Side-chain replacements in a nanobody against a Rhodomicrobium alpha/beta hydrolase fold protein

The target was an alpha/beta hydrolase fold protein from Rhodomicrobium, possibly a single domain of it. Its site combined helical residues, including Thr136, Asp155, Glu158 and Asp159, with loops carrying Asn134, Glu164, Pro165, Lys212 and Glu214. Nothing was tested in an assay, and every structure and effect on binding described here was a model's prediction.

Target sequence: MTLELVRLPPAAPEKPVKLLFIHGICTGAWVWRQSFLPYFASLGYDVSALSLRGHGESEGRERVRSFGLRDFANDVEWAVKEIGGPVVIVGHSLGGGVVQNYVKRGGRAAGVVLMCAAPPHGLMRSSAELFIRNPTLFRELQRVLERGIRNANLDIIEDGLFAEPPSPQLRRLFFERMDDIAESASRQLYGFTPFAPLPWGMPKLMVIGCEKDEFVPPADVRLTAIYYGARSIIVKGGGHAIMMDSNWKDAAEPIAGWLAQEFRGASGSAA

Starting nanobody sequence: DVQLQASGGGSVQAGGSLRLSCVASQNILRFKWVGWYRQVPGSQRERVALILDDKKTYAGSVEGRFTISRDNAKNSIYLQMNNLKPEDSAVYYCRAKLSISYWGQGTQVTVSS

Computed backbone of the complex, before any changes:
Amino acid sequence: MTLELVRLPPAAPEKPVKLLFIHGICTGAWVWRQSFLPYFASLGYDVSALSLRGHGESEGRERVRSFGLRDFANDVEWAVKEIGGPVVIVGHSLGGGVVQNYVKRGGRAAGVVLMCAAPPHGLMRSSAELFIRNPTLFRELQRVLERGIRNANLDIIEDGLFAEPPSPQLRRLFFERMDDIAESASRQLYGFTPFAPLPWGMPKLMVIGCEKDEFVPPADVRLTAIYYGARSIIVKGGGHAIMMDSNWKDAAEPIAGWLAQEFRGASGSAA
Amino acid sequence: DVQLQASGGGSVQAGGSLRLSCVASQNILRFKWVGWYRQVPGSQRERVALILDDKKTYAGSVEGRFTISRDNAKNSIYLQMNNLKPEDSAVYYCRAKLSISYWGQGTQVTVSS
């Protein structure tokens, strides 16, 4: 299966680790291109963004609803091997669930950043809370799950994804490039069957979430941090699609600080 | 259910002014943000102005000429449009977010040369 891997070389003296970005539900590597990829490259990181099978320019679009976490974990493993050297993996939303499953299955990484990520306890708690707090958004997400994104009310989906309404250019980019839902993987992330490693199974880990995230609220981000015994940060004013939001640096800068502290100057070991 | 009633549109000569009003069916202090959009036929809706957490932002094409405001006592959102240009001609919509966002029905602004 041919997968899209978007790479940018470092634009400053090279850092001791490389970065791999894993997108969330219905998206692709393109979510990282306008903000995160150029930003981290400017700091000296060799950066890559993977489109999971069925997403972006990767093969498998016609089967995207049937792929599970194991399939996506294999895509991450492939990307890590293609990149070579020590890799820190940044997983957003569903991609954070995929990265956790990759590690559970014995995948190696120099470090992990879970950004607005599916929590290790699964999405059942956040889904129940969403139903109570925002039943209109909840029902629209059920419509996407059942009938696909083409039948969704995009204004409602937009309201859930962004803390402030996006520019027309961003809105067009985001919704024209969206793929169909990875239904099987999304159902696995509810957590009825464990998908995440044991608490001590993660490498160096940062957990970051967003104050105004409708899908993965701060409570679930904090519970993730407690489960792994890890540092957590909540981006004030940030929404679920923070990497594409106007305040994306409020997420990127803490990640950069964590990387600088955890991976100082040492030559890379194993990924 | 939230209803937004937009008004104040009309015809004006270039250089003129108009004030658009949008009355909400609920207390506007409960909205996470409020804003104004416009649409020229055949184009997508363009955000003109937004209030989020007391911060006002504007499209570059209207900055310095338009001012968004709200009056909490009247449950109203306003767009003061000064020094109007023919390219400002559009249907103007208010939009506000509670749990989801809601649209007003729009009001036509026409600026003649």
């Amino acid at each position: 299966m041919t997968l899209e891997l978007v790479r940018l070389p470092p634009a400053a003296p090279e850092k001791p680790v490389k970065l791999l970005f894993i997108h969330g539900i219905c998206t692709g590597a393109w979510v990282w291109r306008q903000s995160f990829l150029p930003y981290f490259a400017s700091l000296g990181y060799d950066v890559s963004a993977l489109s999971l099978r069925g997403h972006g320019e990767s093969e498998g679009r016609e089967r995207v609803r049937s792929f599970g976490l194991r399939d996506f974990a294999n895509d991450v493993e492939w990307a890590v091997k293609e990149i070579g050297g020590p890799v820190v993996i940044v997983g957003h939303s569903l991609g954070g669930g995929v990265v956790q499953n990759y590690v559970k299955r014995g995948g190696r990484a120099a470090g992990v950043v879970l950004m607005c990520a599916a929590p290790p306890h699964g999405l059942m708690r956040s889904s129940a809370e969403l139903f109570i707090r925002n039943p209109t958004l909840f029902r629209e997400l059920q419509r996407v799950l059942e009938r696909g994104i083409r039948n969704a009310n995009l204004d409602i989906i937009e309201d859930g994804l962004f803390a402030e309404p996006p520019s027309p250019q961003l809105r067009r980019l985001f919704f024209e490039r969206m793929d169909d839902i990875a239904e099987s993987a999304s159902r696995q992330l509810y957590g009825f069957t464990p998908f995440a490693p044991l608490p001590w199974g993660m490498p160096k880990l940062m957990v970051i979430g967003c104050e105004k995230d409708e899908f993965v609220p701060p409570a679930d981000v904090r519970l993730t941090a407690i489960y792994y015994g890890a540092r957590s940060i909540i981006v004030k004013g940030g929404g679920h699609a923070i990497m594409m939001d106007s305040n994306w640096k409020d997420a990127a800068e803490p990640i950069a600080g964590w990387l600088a502290q955890e991976f100082r100057g040492a030559s890379g070991s194993a990924a | 259910d939230v209803q937004l009633q937009a008004s104040g549109g009309g015809s004006v000569q270039a250089g003129g002014s108009l004030r658009l009003s949008c009355v909400a069916s609920q207390n506007i202090l409960r909205f996470k943000w409020v804003g104004w959009y416009r649409q020229v036929p055949g184009s997508q809706r363009e955000r003109v102005a937004l209030i989020l957490d007391d911060k006002k932002t504007y499209a570059g094409s209207v900055e310095g000429r338009f001012t968004i405001s709200r009056d909490n006592a009247k449950n109203s959102i306003y767009l003061q449009m000064n020094n109007l240009k023919p390219e400002d001609s559009a249907v103007y919509y208010c939009r506000a977010k509670l749990s989801i966002s809601y649209w007003g029905q729009g009001t036509q602004v026409t600026v003649s040369s």

Residues were numbered sequentially along each chain, without an antibody numbering scheme. At the start, the nanobody's CDR1 paired Lys32 with target Glu214 and laid Trp33 against Pro165. In CDR2, Leu50 and Leu52 rested on target Pro165 and Glu164, and Asp53 paired with Lys212. CDR3 reached target Glu158 and Asp159 through Arg95, Asp159 through Lys97 and Ser101, and Asn134 and Thr136 through Ser99 and Ile100. Framework residues Gln44, Arg47 and Trp103 added hydrogen bonds. Each step was compared with the parent, meaning the best design up to that point.

The first step, I28V in CDR1, was predicted to be beneficial and became the parent. Valine kept the branched hydrophobic character of isoleucine with one carbon fewer. Neither residue made a lasting contact with the target, so the interface did not explain the gain.

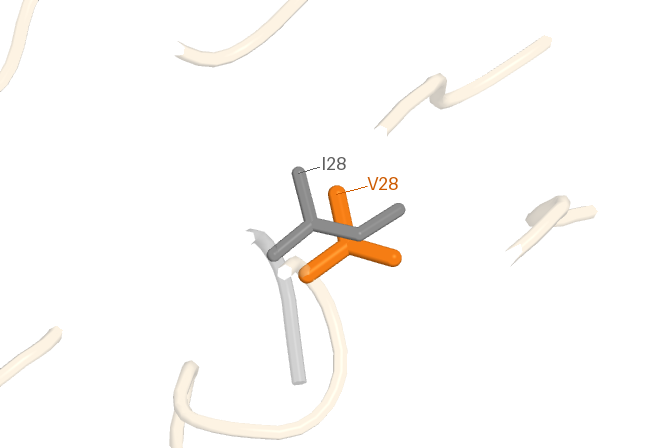
Close-up of I28V, with the old side chain gray and the new one orange; target residues are blue in close-ups, but none is near enough to appear here. Here and below, any dashes link polar atoms that lie close in one sampled model; the text goes by what most predictions agree on, which may be fewer bonds.

The second step combined K32R in CDR1 with K97R in CDR3, and the calculation favored it. Arg32 preserved the salt bridge to target Glu214. Arg97 still lay against target Asp159 and hydrogen-bonded to its backbone, but now also reached Glu214. Arginine's longer reach and broad guanidinium group probably helped it span these acids. Both replacements were carried forward, although the nanobody's Gln44 lost its hydrogen bond to target Arg172.

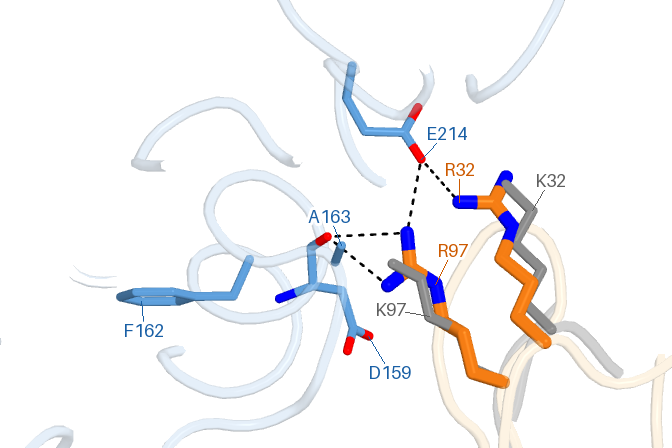
K97R and K32R, with target Asp159, Phe162, Ala163 and Glu214.

D53G in CDR2, the third step, was predicted to be neutral, and the parent was retained. By then Asp53 no longer held its original salt bridge to target Lys212, and glycine made no stable contact either. There was apparently little to lose by removing the side chain.

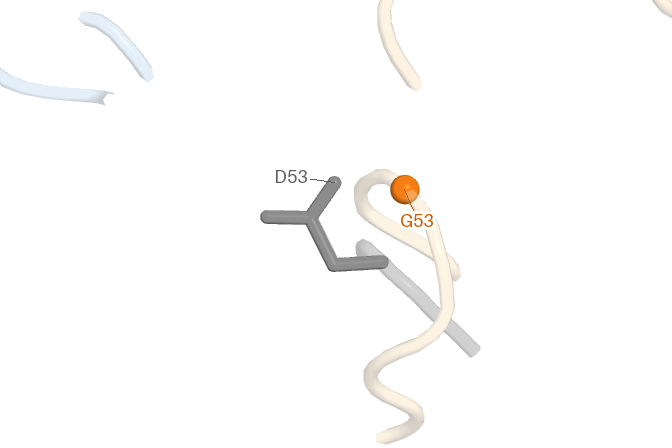
D53G, with no target residue close enough to be drawn.

In the fourth step, R32Q in CDR1 and S101H in CDR3 were strongly disfavored by the calculation. The variant could not be placed reliably on the target. Glutamine lacked the charge with which Arg32 paired with target Glu214, while histidine put a ring where the small Ser101 had hydrogen-bonded to target Asp159. Either replacement could have been responsible.

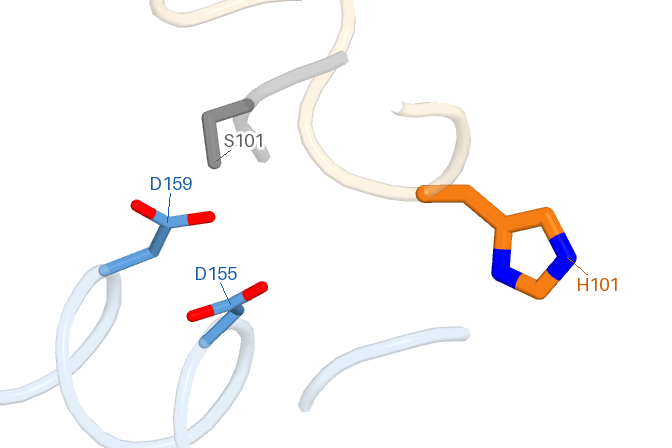
S101H laid onto the parent's pose, with target Asp155 and Asp159.

The fifth step, L50Y in CDR2 with I100H in CDR3, was predicted to be highly deleterious and left the binding geometry uncertain. In the parent, Leu50 rested on target Pro165 and Ile100 on target Thr136. Both aliphatic side chains became more polar aromatic rings, which may have fitted these surfaces poorly, but their effects were not separated.

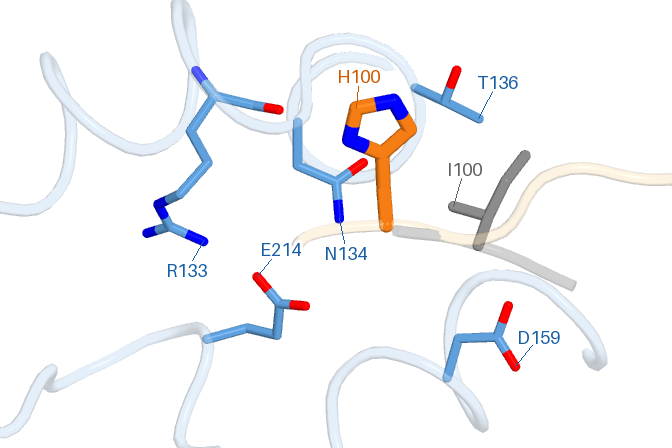
I100H, with target Arg133, Asn134, Thr136, Asp159 and Glu214.

The calculation strongly disfavored the sixth step, the reversion R97K. Lys97 kept its contacts with target Asp159 but lost the salt bridge to Glu214. The nanobody's Arg32 also let go of Glu214 and lay against target Lys212 instead. This lone replacement showed that positive charge was not sufficient at position 97, and suggested that arginine there supported the whole arrangement around Glu214.

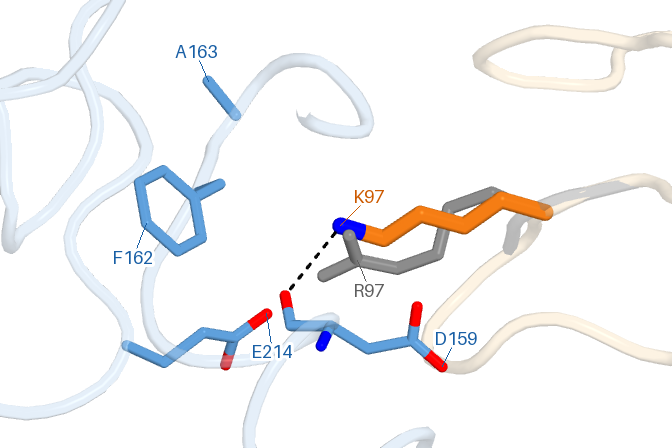
R97K, with target Asp159, Phe162, Ala163 and Glu214.

In the seventh step, L52A in CDR2 was favored by the calculation and entered the parent. Alanine still touched target Glu164, as leucine had, so a methyl group may have been enough beside this charged residue. The gain came even though the nanobody's Asp53 now sat close to Glu164, a potentially repulsive pairing.

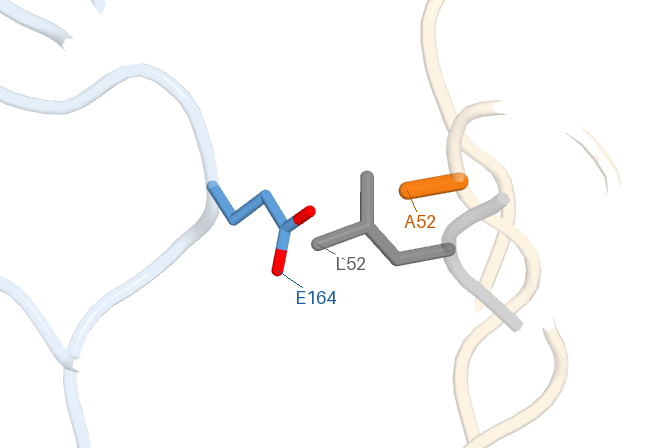
L52A, with target Glu164.

The eighth step joined R30S in CDR1 to D53G and K56L in CDR2 and was predicted to be beneficial. Positions 30 and 56 had no persistent target contact before or after. Asp53 had regained its salt bridge to target Lys212 while lying near Glu164, and glycine removed both the attraction and the repulsion. The nanobody's Lys55 then formed a salt bridge with Glu164.

This exchange of a like charge for an opposite one offered a plausible explanation. However, D53G alone had been neutral in an earlier parent, so it could not be given sole credit. All three replacements were carried forward.

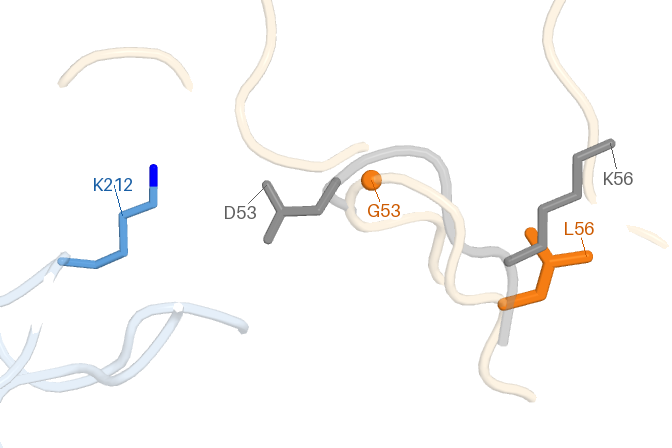
D53G and K56L, with target Lys212.

For the ninth step, I100A and S101I in CDR3, the prediction was severely deleterious, and no dependable complex emerged. Alanine removed most of the side chain that had covered target Thr136. Isoleucine put a bulky hydrocarbon in place of the hydroxyl beside target Asp159. Lost packing, lost hydrogen bonding or both could have contributed.

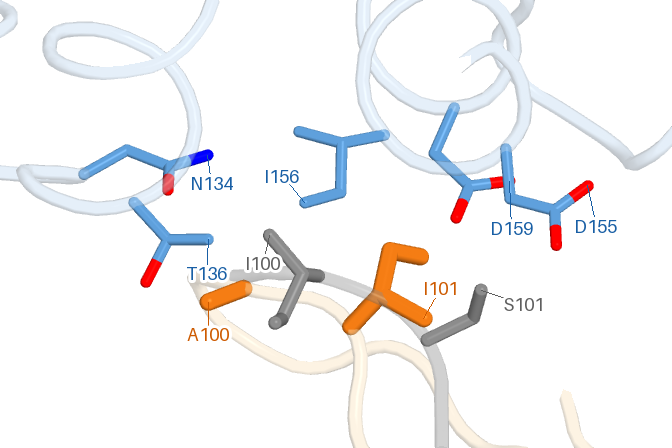
I100A and S101I, with target Asn134, Thr136, Asp155, Ile156 and Asp159.

R95I, R97K and S99G, all in CDR3, made up the tenth step and were heavily disfavored by the calculation. The variant had no well-defined placement. In the parent, Arg95 paired with target Glu158 and Asp159, Arg97 now paired with both Asp159 and Glu214, and Ser99 lay against Asn134 with a backbone hydrogen bond. Isoleucine removed a charge, and glycine may have loosened the loop. Since R97K alone had already been very costly, the cost of the other two remained unknown.

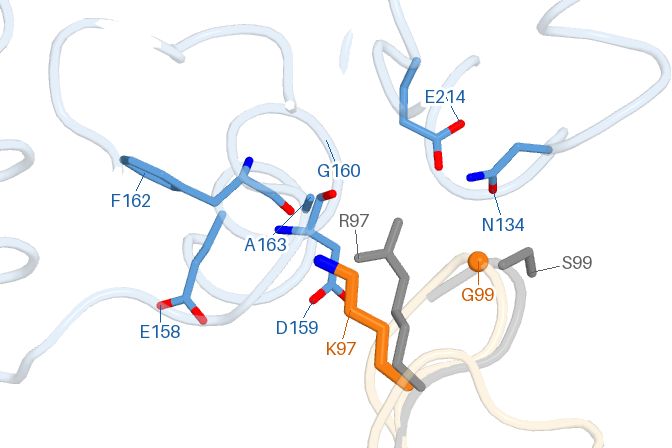
R97K and S99G laid onto the parent's pose, with target residues including Asn134, Glu158, Asp159 and Glu214.

The eleventh step, G53D and K55G in CDR2 with R97K in CDR3, was predicted to be strongly deleterious. It gave no trustworthy binding mode. Position 53, which had been free of target contacts, regained its acid, and the lysine paired with target Glu164 was removed. These changes could have made CDR2 less complementary, although losing Arg97 might have been enough by itself.

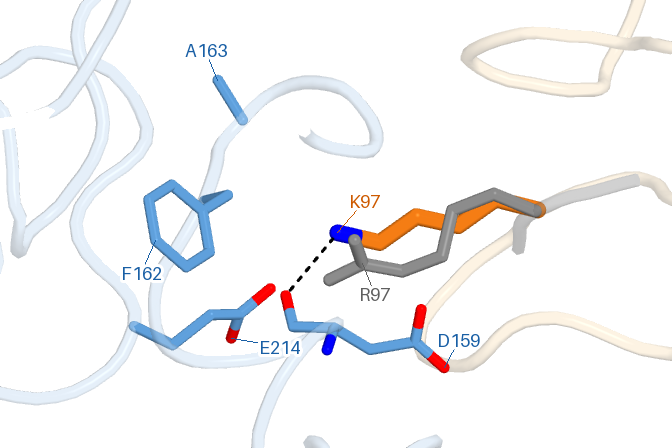
R97K, with target Asp159, Phe162, Ala163 and Glu214.

In the twelfth step, the calculation sharply disfavored L50D in CDR2 together with S101R in CDR3, and the nanobody's position became uncertain. Aspartate put a charge where leucine had covered the nonpolar ring of target Pro165. Arginine might have complemented target Asp159, but was perhaps too large for the place serine had occupied. The pairing left open which replacement mattered more.

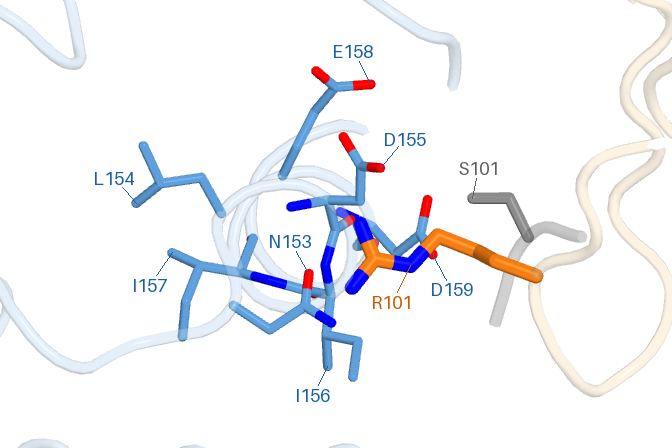
S101R laid onto the parent's pose, with target residues including Asp155, Ile156, Glu158 and Asp159.

I100L in CDR3, the thirteenth step, was predicted to be deleterious. Leucine still rested on target Thr136, so no lost contact accounted for the result. Because the two residues are isomers, shape was the likely difference: isoleucine branches nearer the backbone and may have fitted the surface or supported the loop better.

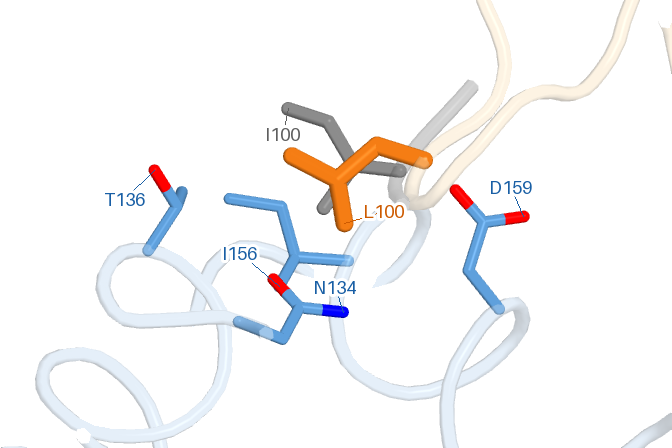
I100L, with target Asn134, Thr136, Ile156 and Asp159.

The fourteenth step paired W33M in CDR1 with A52Y in CDR2 and was strongly disfavored by the calculation. No convincing complex was obtained. The parent's Trp33 lay on target Pro165 and hydrogen-bonded to the backbone of Ala163, whereas methionine had neither a flat ring nor a side-chain donor. Tyrosine may also have crowded target Glu164. That reading agreed with the earlier preference for alanine over leucine, though it was not tested separately.

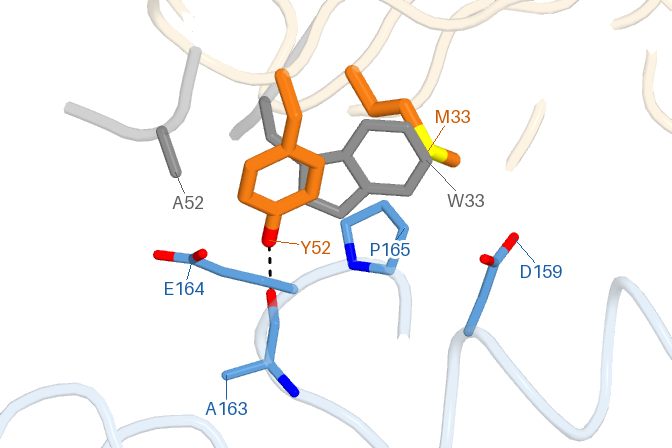
W33M and A52Y, with target Asp159, Ala163, Glu164 and Pro165.

The prediction for the fifteenth step, S99T in CDR3, was neutral, so serine stayed. Threonine kept the backbone hydrogen bond to target Asn134 but no longer packed against that residue. A bond made by the main chain can survive a side-chain replacement, which probably explained the tolerance.

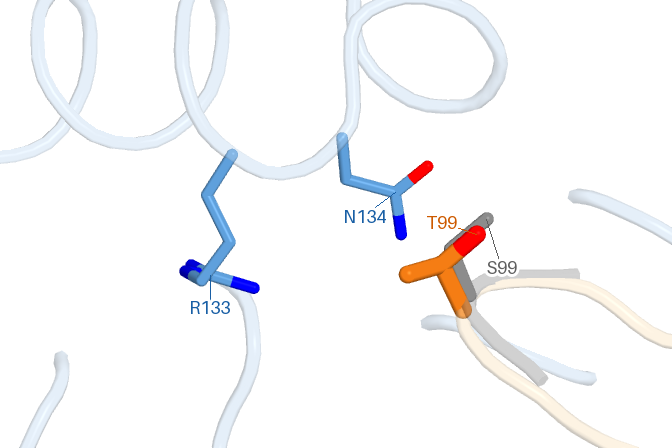
S99T, with target Arg133 and Asn134.

In the sixteenth step, K55N in CDR2 with R95K and S101N in CDR3 was predicted to be highly deleterious. The variant could not be positioned with confidence. Asn55 lacked the charge to pair with target Glu164, Lys95 offered fewer donor groups than arginine to target Glu158 and Asp159, and Asn101 was larger than the serine beside Asp159. Each replacement kept a polar side chain, yet the combination apparently upset the fit.

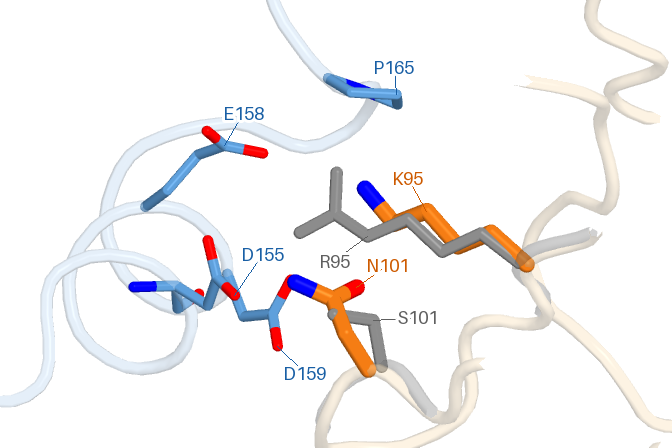
R95K and S101N laid onto the parent's pose, with target Asp155, Glu158, Asp159 and Pro165.

The best design overall was the parent established in the eighth step, carrying I28V, R30S, K32R, L52A, D53G, K56L and K97R. The calculation greatly favored it over the start, although confidence in its predicted interface was only moderate.

Final nanobody sequence: DVQLQASGGGSVQAGGSLRLSCVASQNVLSFRWVGWYRQVPGSQRERVALIAGDKLTYAGSVEGRFTISRDNAKNSIYLQMNNLKPEDSAVYYCRARLSISYWGQGTQVTVSS

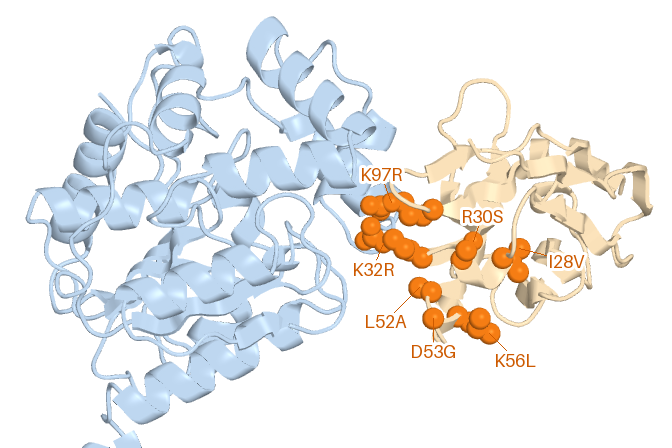
The whole final complex, with the target pale blue, the nanobody pale orange and the side chains that differ from the start shown as orange spheres.

The predictions favored a binder that met this target's acids with well-placed positive side chains. The clearest requirement was arginine at position 97, spanning target Asp159 and Glu214. The best design also set Arg95 against target Glu158 and Asp159, Arg32 against Glu214 and Lys55 against Glu164, though these were never varied alone. Its framework contributed through Glu46 on target Pro168, Arg47 at the Pro165 backbone and Trp103 at Asp155.

Around these charges, the calculation favored isoleucine at position 100 on target Thr136 and a small residue at 52 beside Glu164, while position 99 accepted serine or threonine. Trp33 and Leu50 on target Pro165, and Ser101 at Asp159, appeared worth preserving, with the caution that they were only replaced in combinations. The predictions argued for avoiding lysine at 97 and leucine at 100 and, less certainly, bulk at 52 or 101, polar groups at 50, and an acid at 53 when it lay close to target Glu164.